The target is a PilZ domain-containing protein from Sphingomonadaceae.

Target sequence: MEQVEQQQGTSAERRAGKRHSAVLLLGKICGDKPGVCLVHNISATGLMARFVDIPTVGQSICIEVRGLSPISGTVRWVNGRKAGVQFDSPQPYERIFSHENEDGTIPRAPRFAVTLAADVRVGTHKFTTAMIDVSAGGAKMVAEGKIQPGLAGHIVVRPLGTAISGTVAWVKDGRFGFRFVSPLSMDALAAIVALR

Starting minibinder sequence: MKLKIYGIVVSVKQGNEPPINFPFNANKKLDKKEIKKQAKKKIKIAKEMLWESGLTDSPNRKYKVYFYDKDNKVVAEEKEV

The predicted pose of the binder on its target:
């Protein structure tokens, strides 16, 4: 038996999918200062991604994507902002796309823990507080005063100075979720995560 | 009449860009109504994944869903209306 089938994953991917880009998935590069990448292709044995901080060929790397435990691998090639990573062991990459059952629940993209001062203006409320995590789609903030879900406005992460528009999505246990009007790009998210 | 579906692919295209594809494994017999329901569900998942990766939804982005049999032949297609 030829080994070609081992590299191709599912029958659907082998026949129709060889000409398809697999995905567009936000990735978290694990470490003391987590990084951001955008995965364009993934299989059981490797991935190709665009990186904000370009890795070095031969570098050991750990990448977290939705639906999988953190994946260890080695950078095998670099071309511009793109790099290919070979996994240390085969990965069940199909979990990214969830099971066929009717519950429809899927894992979320990685979130980045931060401790950043942010100015908040939502409804009639204006205060400065801490951002405690961030993703492409939103941030978790420490609540002040009596804010409520549905309030619209913006936040400013202090060193950046740029306003991020959104709404209060939920309030619970002294915290609130702020859902952005538009999701952050890879580069915008990385700029926030790089702050201290 | 039900079709045995072994794979589902959401193909996402905007303008002249190469499509982004979201493959899903399947192993189910689906009739026409179930195929339409599955297509809507998979498009929703693809939109959430794109949003989580920094791409907001756009009316210029077109979604097609292909349903594959055991031999990877397309046996049904759906699109977002």
């Amino acid at each position: 038996m030829e080994q070609v089938e081992q590299q191709q994953g599912t029958s659907a991917e082998r026949r129709a999918g060889k000409r398809h880009s697999a995905v567009l998935l936000l990735g978290k590069i694990c470490g003391d200062k987590p990084g951001v990448c955008l995965v364009h292709n993934i299989s059981a044995t490797g991935l190709m991604a665009r990186f904000v901080d370009i890795p070095t060929v031969g570098q050991s790397i750990c990448i977290e994507v939705r639906g999988l435990s953190p994946i260890s691998g080695t950078v095998r090639w670099v071309n511009g902002r793109k790099a290919g990573v070979q996994f240390d062991s085969p990965q069940p990459y199909e979990r990214i796309f969830s099971h066929e059952n009717e519950d429809g629940t899927i894992p979320r993209a990685p979130r980045f823990a931060v401790t950043l001062a942010a100015d908040v203006r939502v409804g009639t409320h204006k205060f400065t507080t801490a951002m405690i995590d961030v993703s492409a789609g939103g941030a978790k903030m420490v609540a002040e005063g009596k804010i409520q879900p549905g309030l619209a406005g913006h936040i400013v992460v202090r060193p950046l100075g740029t306003a991020i528009s959104g709404t209060v999505a939920w309030v619970k246990d002294g915290r609130f979720g702020f859902r952005f009007v538009s999701p952050l790009s890879m580069d915008a998210l990385a700029a926030i995560v790089a702050l201290r | 009449m039900k079709l045995k579906i072994y794979g589902i692919v959401v193909s996402v295209k905007q303008g002249n860009e190469p499509p982004i594809n979201f493959p899903f494994n399947a192993n189910k017999k689906l009739d026409k109504k179930e195929i339409k329901k599955q297509a809507k569900k998979k498009i929703k998942i693809a939109k959430e994944m794109l949003w989580e990766s920094g791409l907001t939804d756009s009316p210029n982005r077109k979604y097609k869903v292909y349903f594959y049999d055991k031999d990877n032949k397309v046996v049904a297609e759906e699109k977002e209306v």

All structures and binding outcomes described here are predicted by computation, and none comes from an experiment.

## Design 1: N72->G

With the loop replacement N72->G, the binder ranks about the same as the starting design. The asparagine rests against target A12, whereas glycine, which has no side chain, makes no lasting contact, and the binder shifts on the target. The contact with A12 therefore seems to contribute little. The starting design remains the current lead.

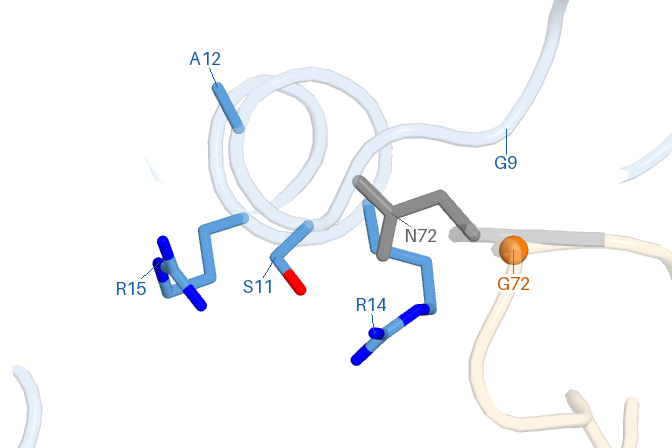
N72->G is shown near target G9, S11, A12, R14 and R15, with the old side chain in gray, the new residue in orange and target residues in blue. Each close-up shows one of several predicted models, with close polar atoms joined by dashes; the description keeps to bonds found in a majority of the models.

## Design 2: K42->Y

K42->Y, in the binder's first helix, leaves the ranking essentially unchanged. Lysine forms a salt bridge with target E100, and tyrosine gives this up without finding another stable partner. The ion pair appears dispensable, as surface salt bridges often are when water competes for both charges. The replacement is not kept.

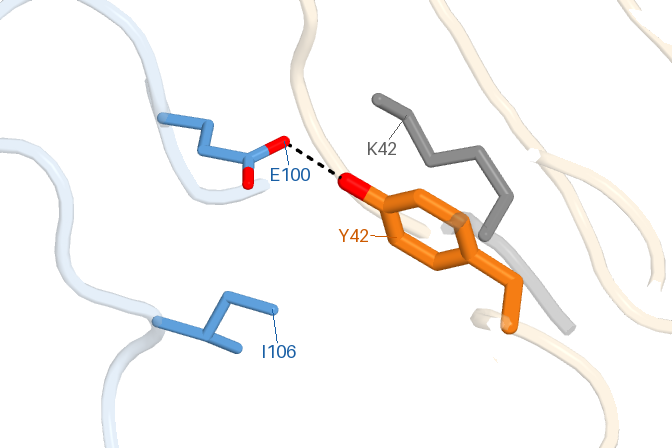
K42->Y is shown with target E100 and I106.

## Design 3: D71->E

The design carrying D71->E is expected to bind about as well as the current lead. This loop replacement preserves the negative charge and lengthens the side chain by one methylene group. Neither residue engages the target consistently, and D71 stays.

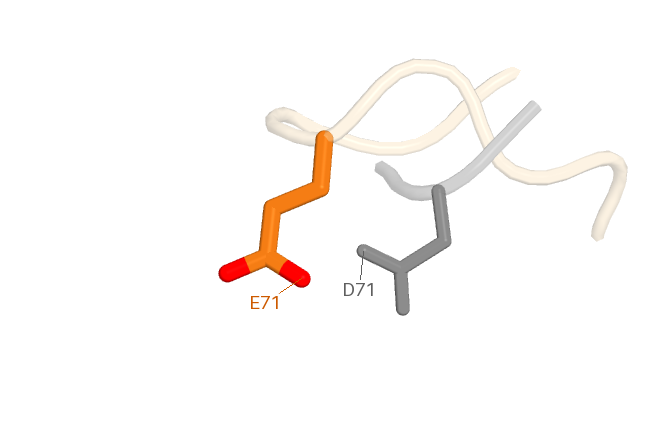
D71->E is shown with no target residue near enough to be drawn.

## Design 4: A26->R and W51->S

Together, A26->R in a loop and W51->S in the first helix give a design that ranks worse. In the current lead, binder A26 has no regular partner, while W51 lies against target G137, R179 and P183. The variant cannot be placed reliably on the target, so its contacts are unknown. Loss of the broad indole surface is a plausible cause, but this design does not separate the two replacements. Neither is carried forward.

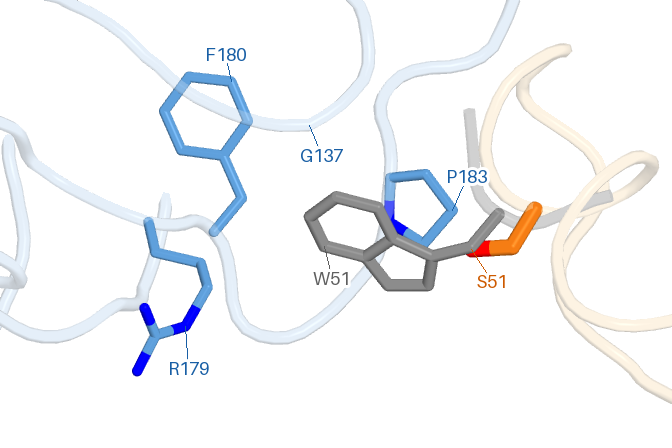
W51->S is shown with target G137, R179, F180 and P183.

## Design 5: W51->K

W51->K alone is expected to make a weaker binder. The tryptophan's contacts with target G137, R179 and P183 give way to an uncertain binding arrangement. Lysine is long but lacks a flat ring, and it would bring a positive charge near target R179. Since neutral serine also appears in a poorer design, the missing ring is a simpler common explanation than charge repulsion. The current lead keeps W51.

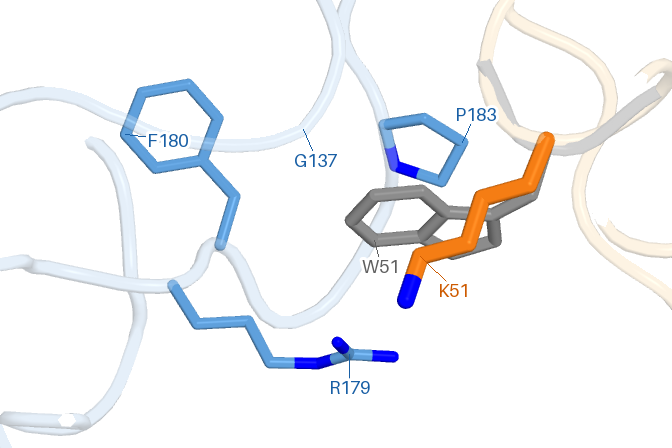
W51->K is overlaid on the earlier design's binding position, beside target G137, R179, F180 and P183.

## Design 6: M49->E and Y68->S

Combining M49->E in the first helix with Y68->S in the fourth strand makes the design rank worse. Beforehand, binder M49 nestles against target R66 and F97, and binder Y68 touches target A16. Afterward, the model offers no dependable arrangement of the complex. Glutamate could in principle pair with R66, but burying its charge beside F97 may be costly, and removing the tyrosine ring may also matter. The effects cannot be told apart, and both replacements are dropped.

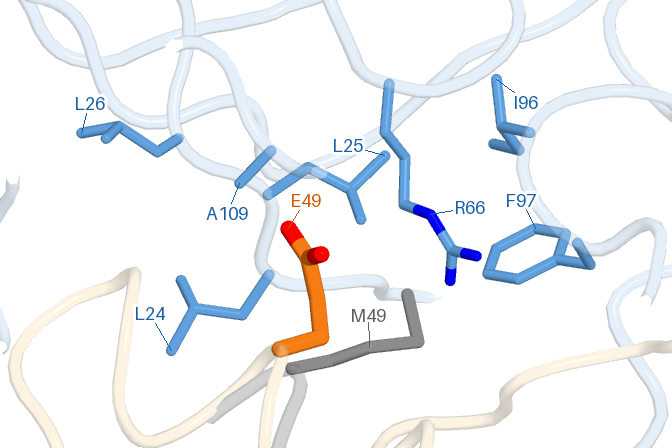
M49->E is shown with target L24, L25, L26, R66, I96, F97 and A109.

## Design 7: K73->R

No appreciable change in rank follows from K73->R. Both side chains are positively charged, and neither holds a contact with the target from this binder loop. Arginine's greater capacity for hydrogen bonding apparently goes unused, and K73 is retained.

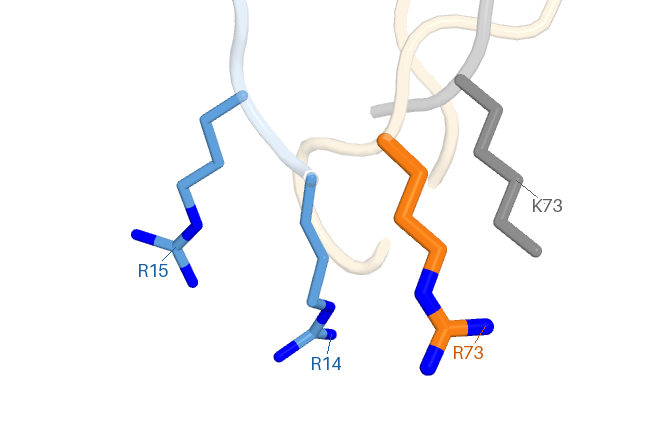
K73->R is shown with target R14 and R15.

## Design 8: L55->F

The loop replacement L55->F yields what is expected to be a stronger binder. Leucine reaches only target L24, whereas phenylalanine spans L24 and the strand residue L38. The binder also shifts: its I20 gains contact with target A22, and its S53 trades close packing against target L24 for L26. The larger ring probably covers this hydrophobic patch more fully, although the accompanying adjustments may share in the gain. This design becomes the current lead.

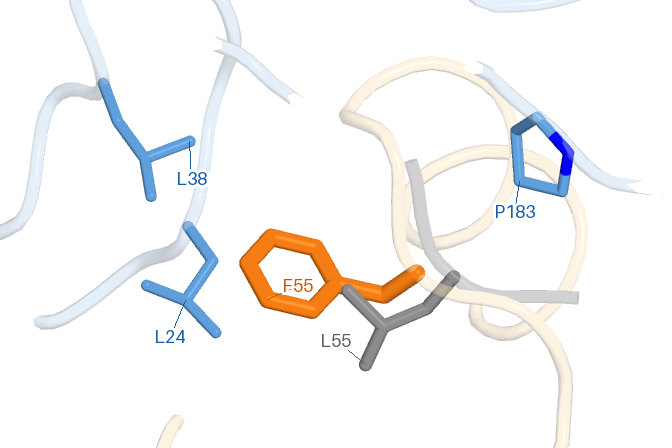
L55->F is shown with target L24, L38 and P183.

## Design 9: P18->S

Adding P18->S produces a design that ranks level with the current lead. Neither proline nor serine makes a persistent target contact from this loop position. Any extra backbone freedom that serine allows has no evident effect, and P18 stays.

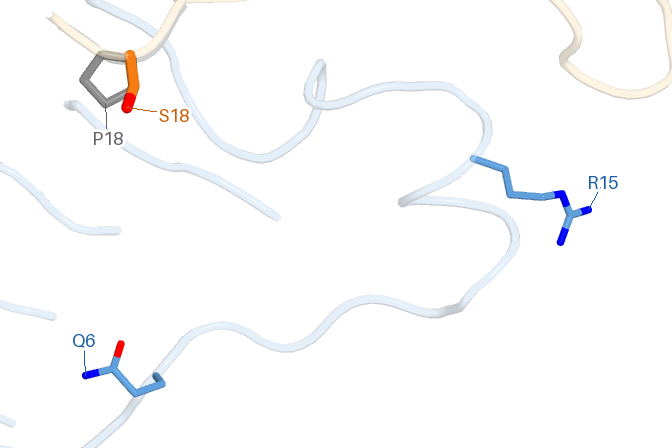
P18->S is shown with target Q6 and R15.

## Design 10: K42->N

Predicted binding is much the same after K42->N. In the current lead, binder K42 already lacks the salt bridge to target E100 seen in the starting design, and asparagine establishes no stable contact either, although the binder's placement changes. Taken with the tyrosine variant, this suggests a helix position that tolerates quite different side chains. The replacement is not adopted.

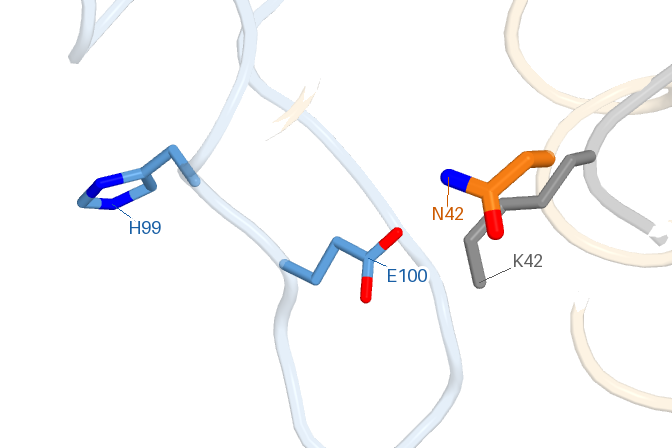
K42->N is shown with target H99 and E100.

## Design 11: S53->I

With S53->I in the first helix, the design ranks far worse. Serine hydrogen bonds to the backbone of target L24 and L26 and fits closely against L25 and L26. No trustworthy placement emerges for the isoleucine variant. Isoleucine has no hydroxyl to make those bonds, and its branched bulk probably crowds the target backbone. Although the site is lined with leucines, it seems to call for a small polar residue. S53 is kept.

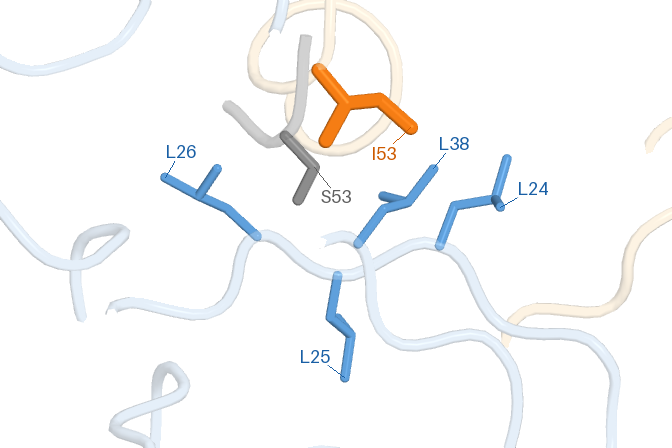
S53->I is shown with target L24, L25, L26 and L38.

## Design 12: I20->L

I20->L, in the binder's second strand, ranks better than the current lead. Both isomers lie against the same target loop residues, A22, V23 and L24, so the contacts alone do not explain the gain. The binder does shift, and moving the side-chain branch one carbon away from the backbone may allow a more comfortable fit. The current lead now carries L20 and F55.

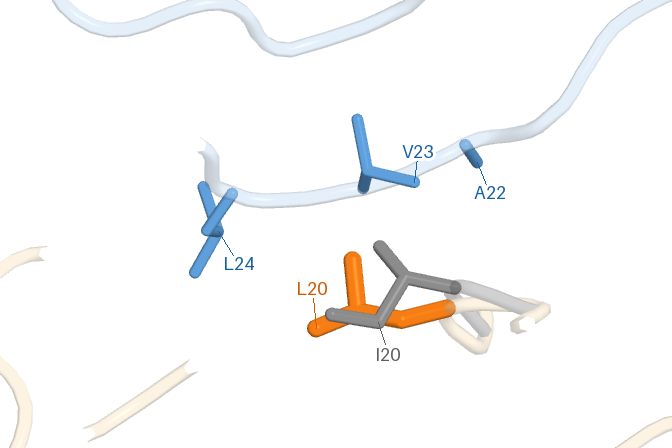
I20->L is shown with target A22, V23 and L24.

## Design 13: F55->L

F55->L restores the starting residue at this position, and the result is expected to be a weaker binder. Leucine still touches target L24 but no longer reaches L38. Binder L20 also loses target A22, and binder S53 loses its packing against target L26. These losses mirror the gains of design 8, supporting the inference that the ring helps seat other parts of the interface. F55 remains in the current lead.

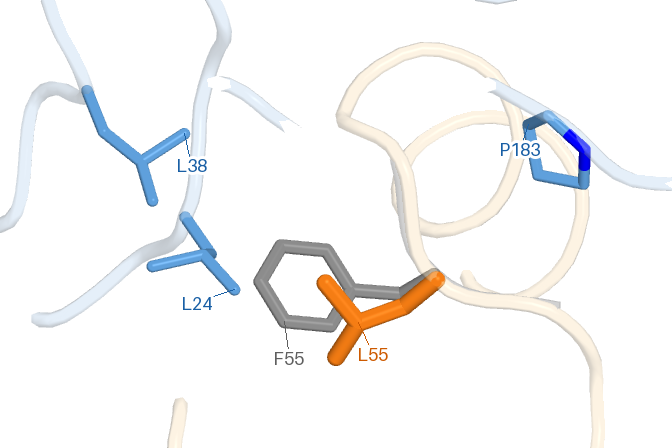
F55->L is shown with target L24, L38 and P183.

## Design 14: F22->Y and N25->K

Two replacements in the second strand, F22->Y and N25->K, together give a design that ranks better. Tyrosine preserves the phenylalanine's contact with target F97, adds one with target V23 and hydrogen bonds to the backbone of target L24. Binder N25 only grazes target E94, whereas lysine lies against it.

The added hydroxyl may satisfy a backbone group at the edge of a hydrophobic patch. Lysine may benefit from its longer reach and the nearby negative charge, though no salt bridge is seen. Neither replacement is tested alone, so the credit belongs to the pair, and both enter the current lead.

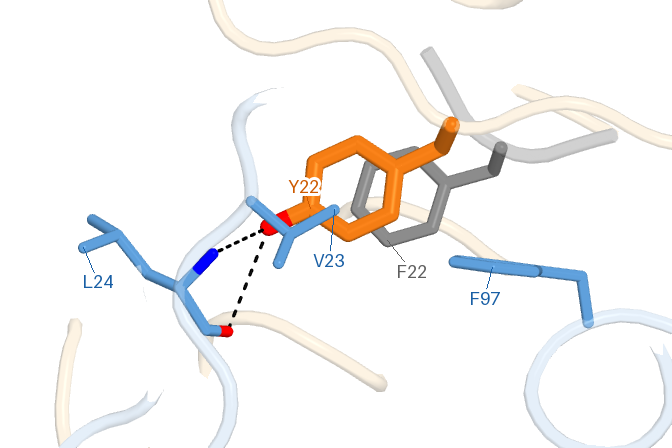
F22->Y is shown with target V23, L24 and F97.

## Design 15: W51->T

A weaker binder is expected from W51->T. Of the tryptophan's target partners, threonine retains P183 but loses G137 and R179. As the binder moves, its T56 parts from P183, and a new contact between binder E52 and target R108 evidently does not compensate. In keeping with the serine and lysine variants, this site appears to need a large, flat side chain. The current lead is unchanged.

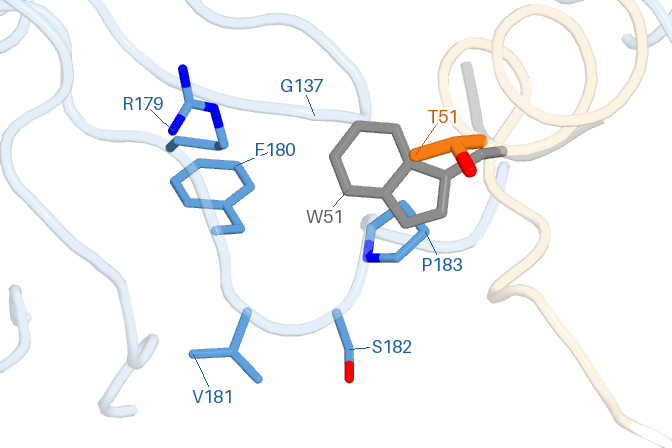
W51->T is shown with target G137 and the stretch from R179 to P183.

## Design 16: K13->R

The ranking holds steady with K13->R, in the binder's first strand. The positive charge is conserved, and neither side chain has a sustained interaction with the target. The replacement is not carried forward.

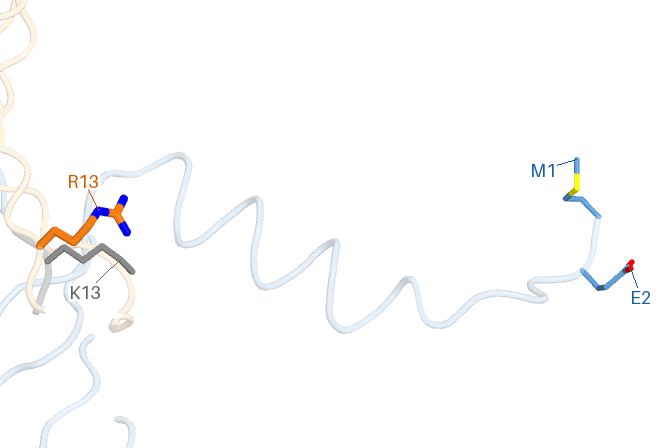
K13->R is shown with target M1 and E2.

## The final design and the target's preferences

The best design overall is design 14, which carries I20->L, F22->Y, N25->K and L55->F. It ranks far better than the starting design, and its interface is predicted with confidence.

Final minibinder sequence: MKLKIYGIVVSVKQGNEPPLNYPFKANKKLDKKEIKKQAKKKIKIAKEMLWESGFTDSPNRKYKVYFYDKDNKVVAEEKEV

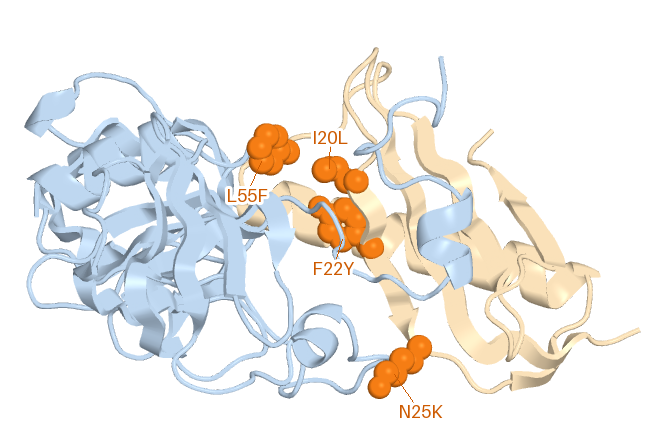
The whole final complex is shown with the target in pale blue, the binder in pale orange and the side chains that differ from the start as orange spheres.

The predictions favor a binder that covers the hydrophobic surface around target V23, L24, L38 and F97 while hydrogen bonding to the target backbone from A22 to L26. On the binder's second strand, leucine is preferred to isoleucine at position 20, N21 pairs backbone to backbone with target A22, and Y22, P23 and F24 gather against target F97. A hydroxyl-bearing aromatic residue at binder position 22 and a lysine at position 25, beside target E94, are favored as a pair.

In the binder's first helix and the following loop, the predictions favor tryptophan at position 51 against target G137, R179 and P183, a small hydrogen-bonding serine at position 53, and a phenylalanine at position 55 that spans target L24 and L38. Keeping binder M49 beside target R66 and F97 is reasonable, although its only replacement comes with a second change.

The changes to avoid are small or charged residues at binder position 51, a bulky nonpolar residue such as isoleucine at position 53, and a return to the smaller leucine at position 55. The replacements tried at binder positions 13, 18, 42, 71, 72 and 73 make little difference. Predicted binding thus appears to depend mainly on close hydrophobic fit and hydrogen bonds to the target backbone, with little to gain from these peripheral changes.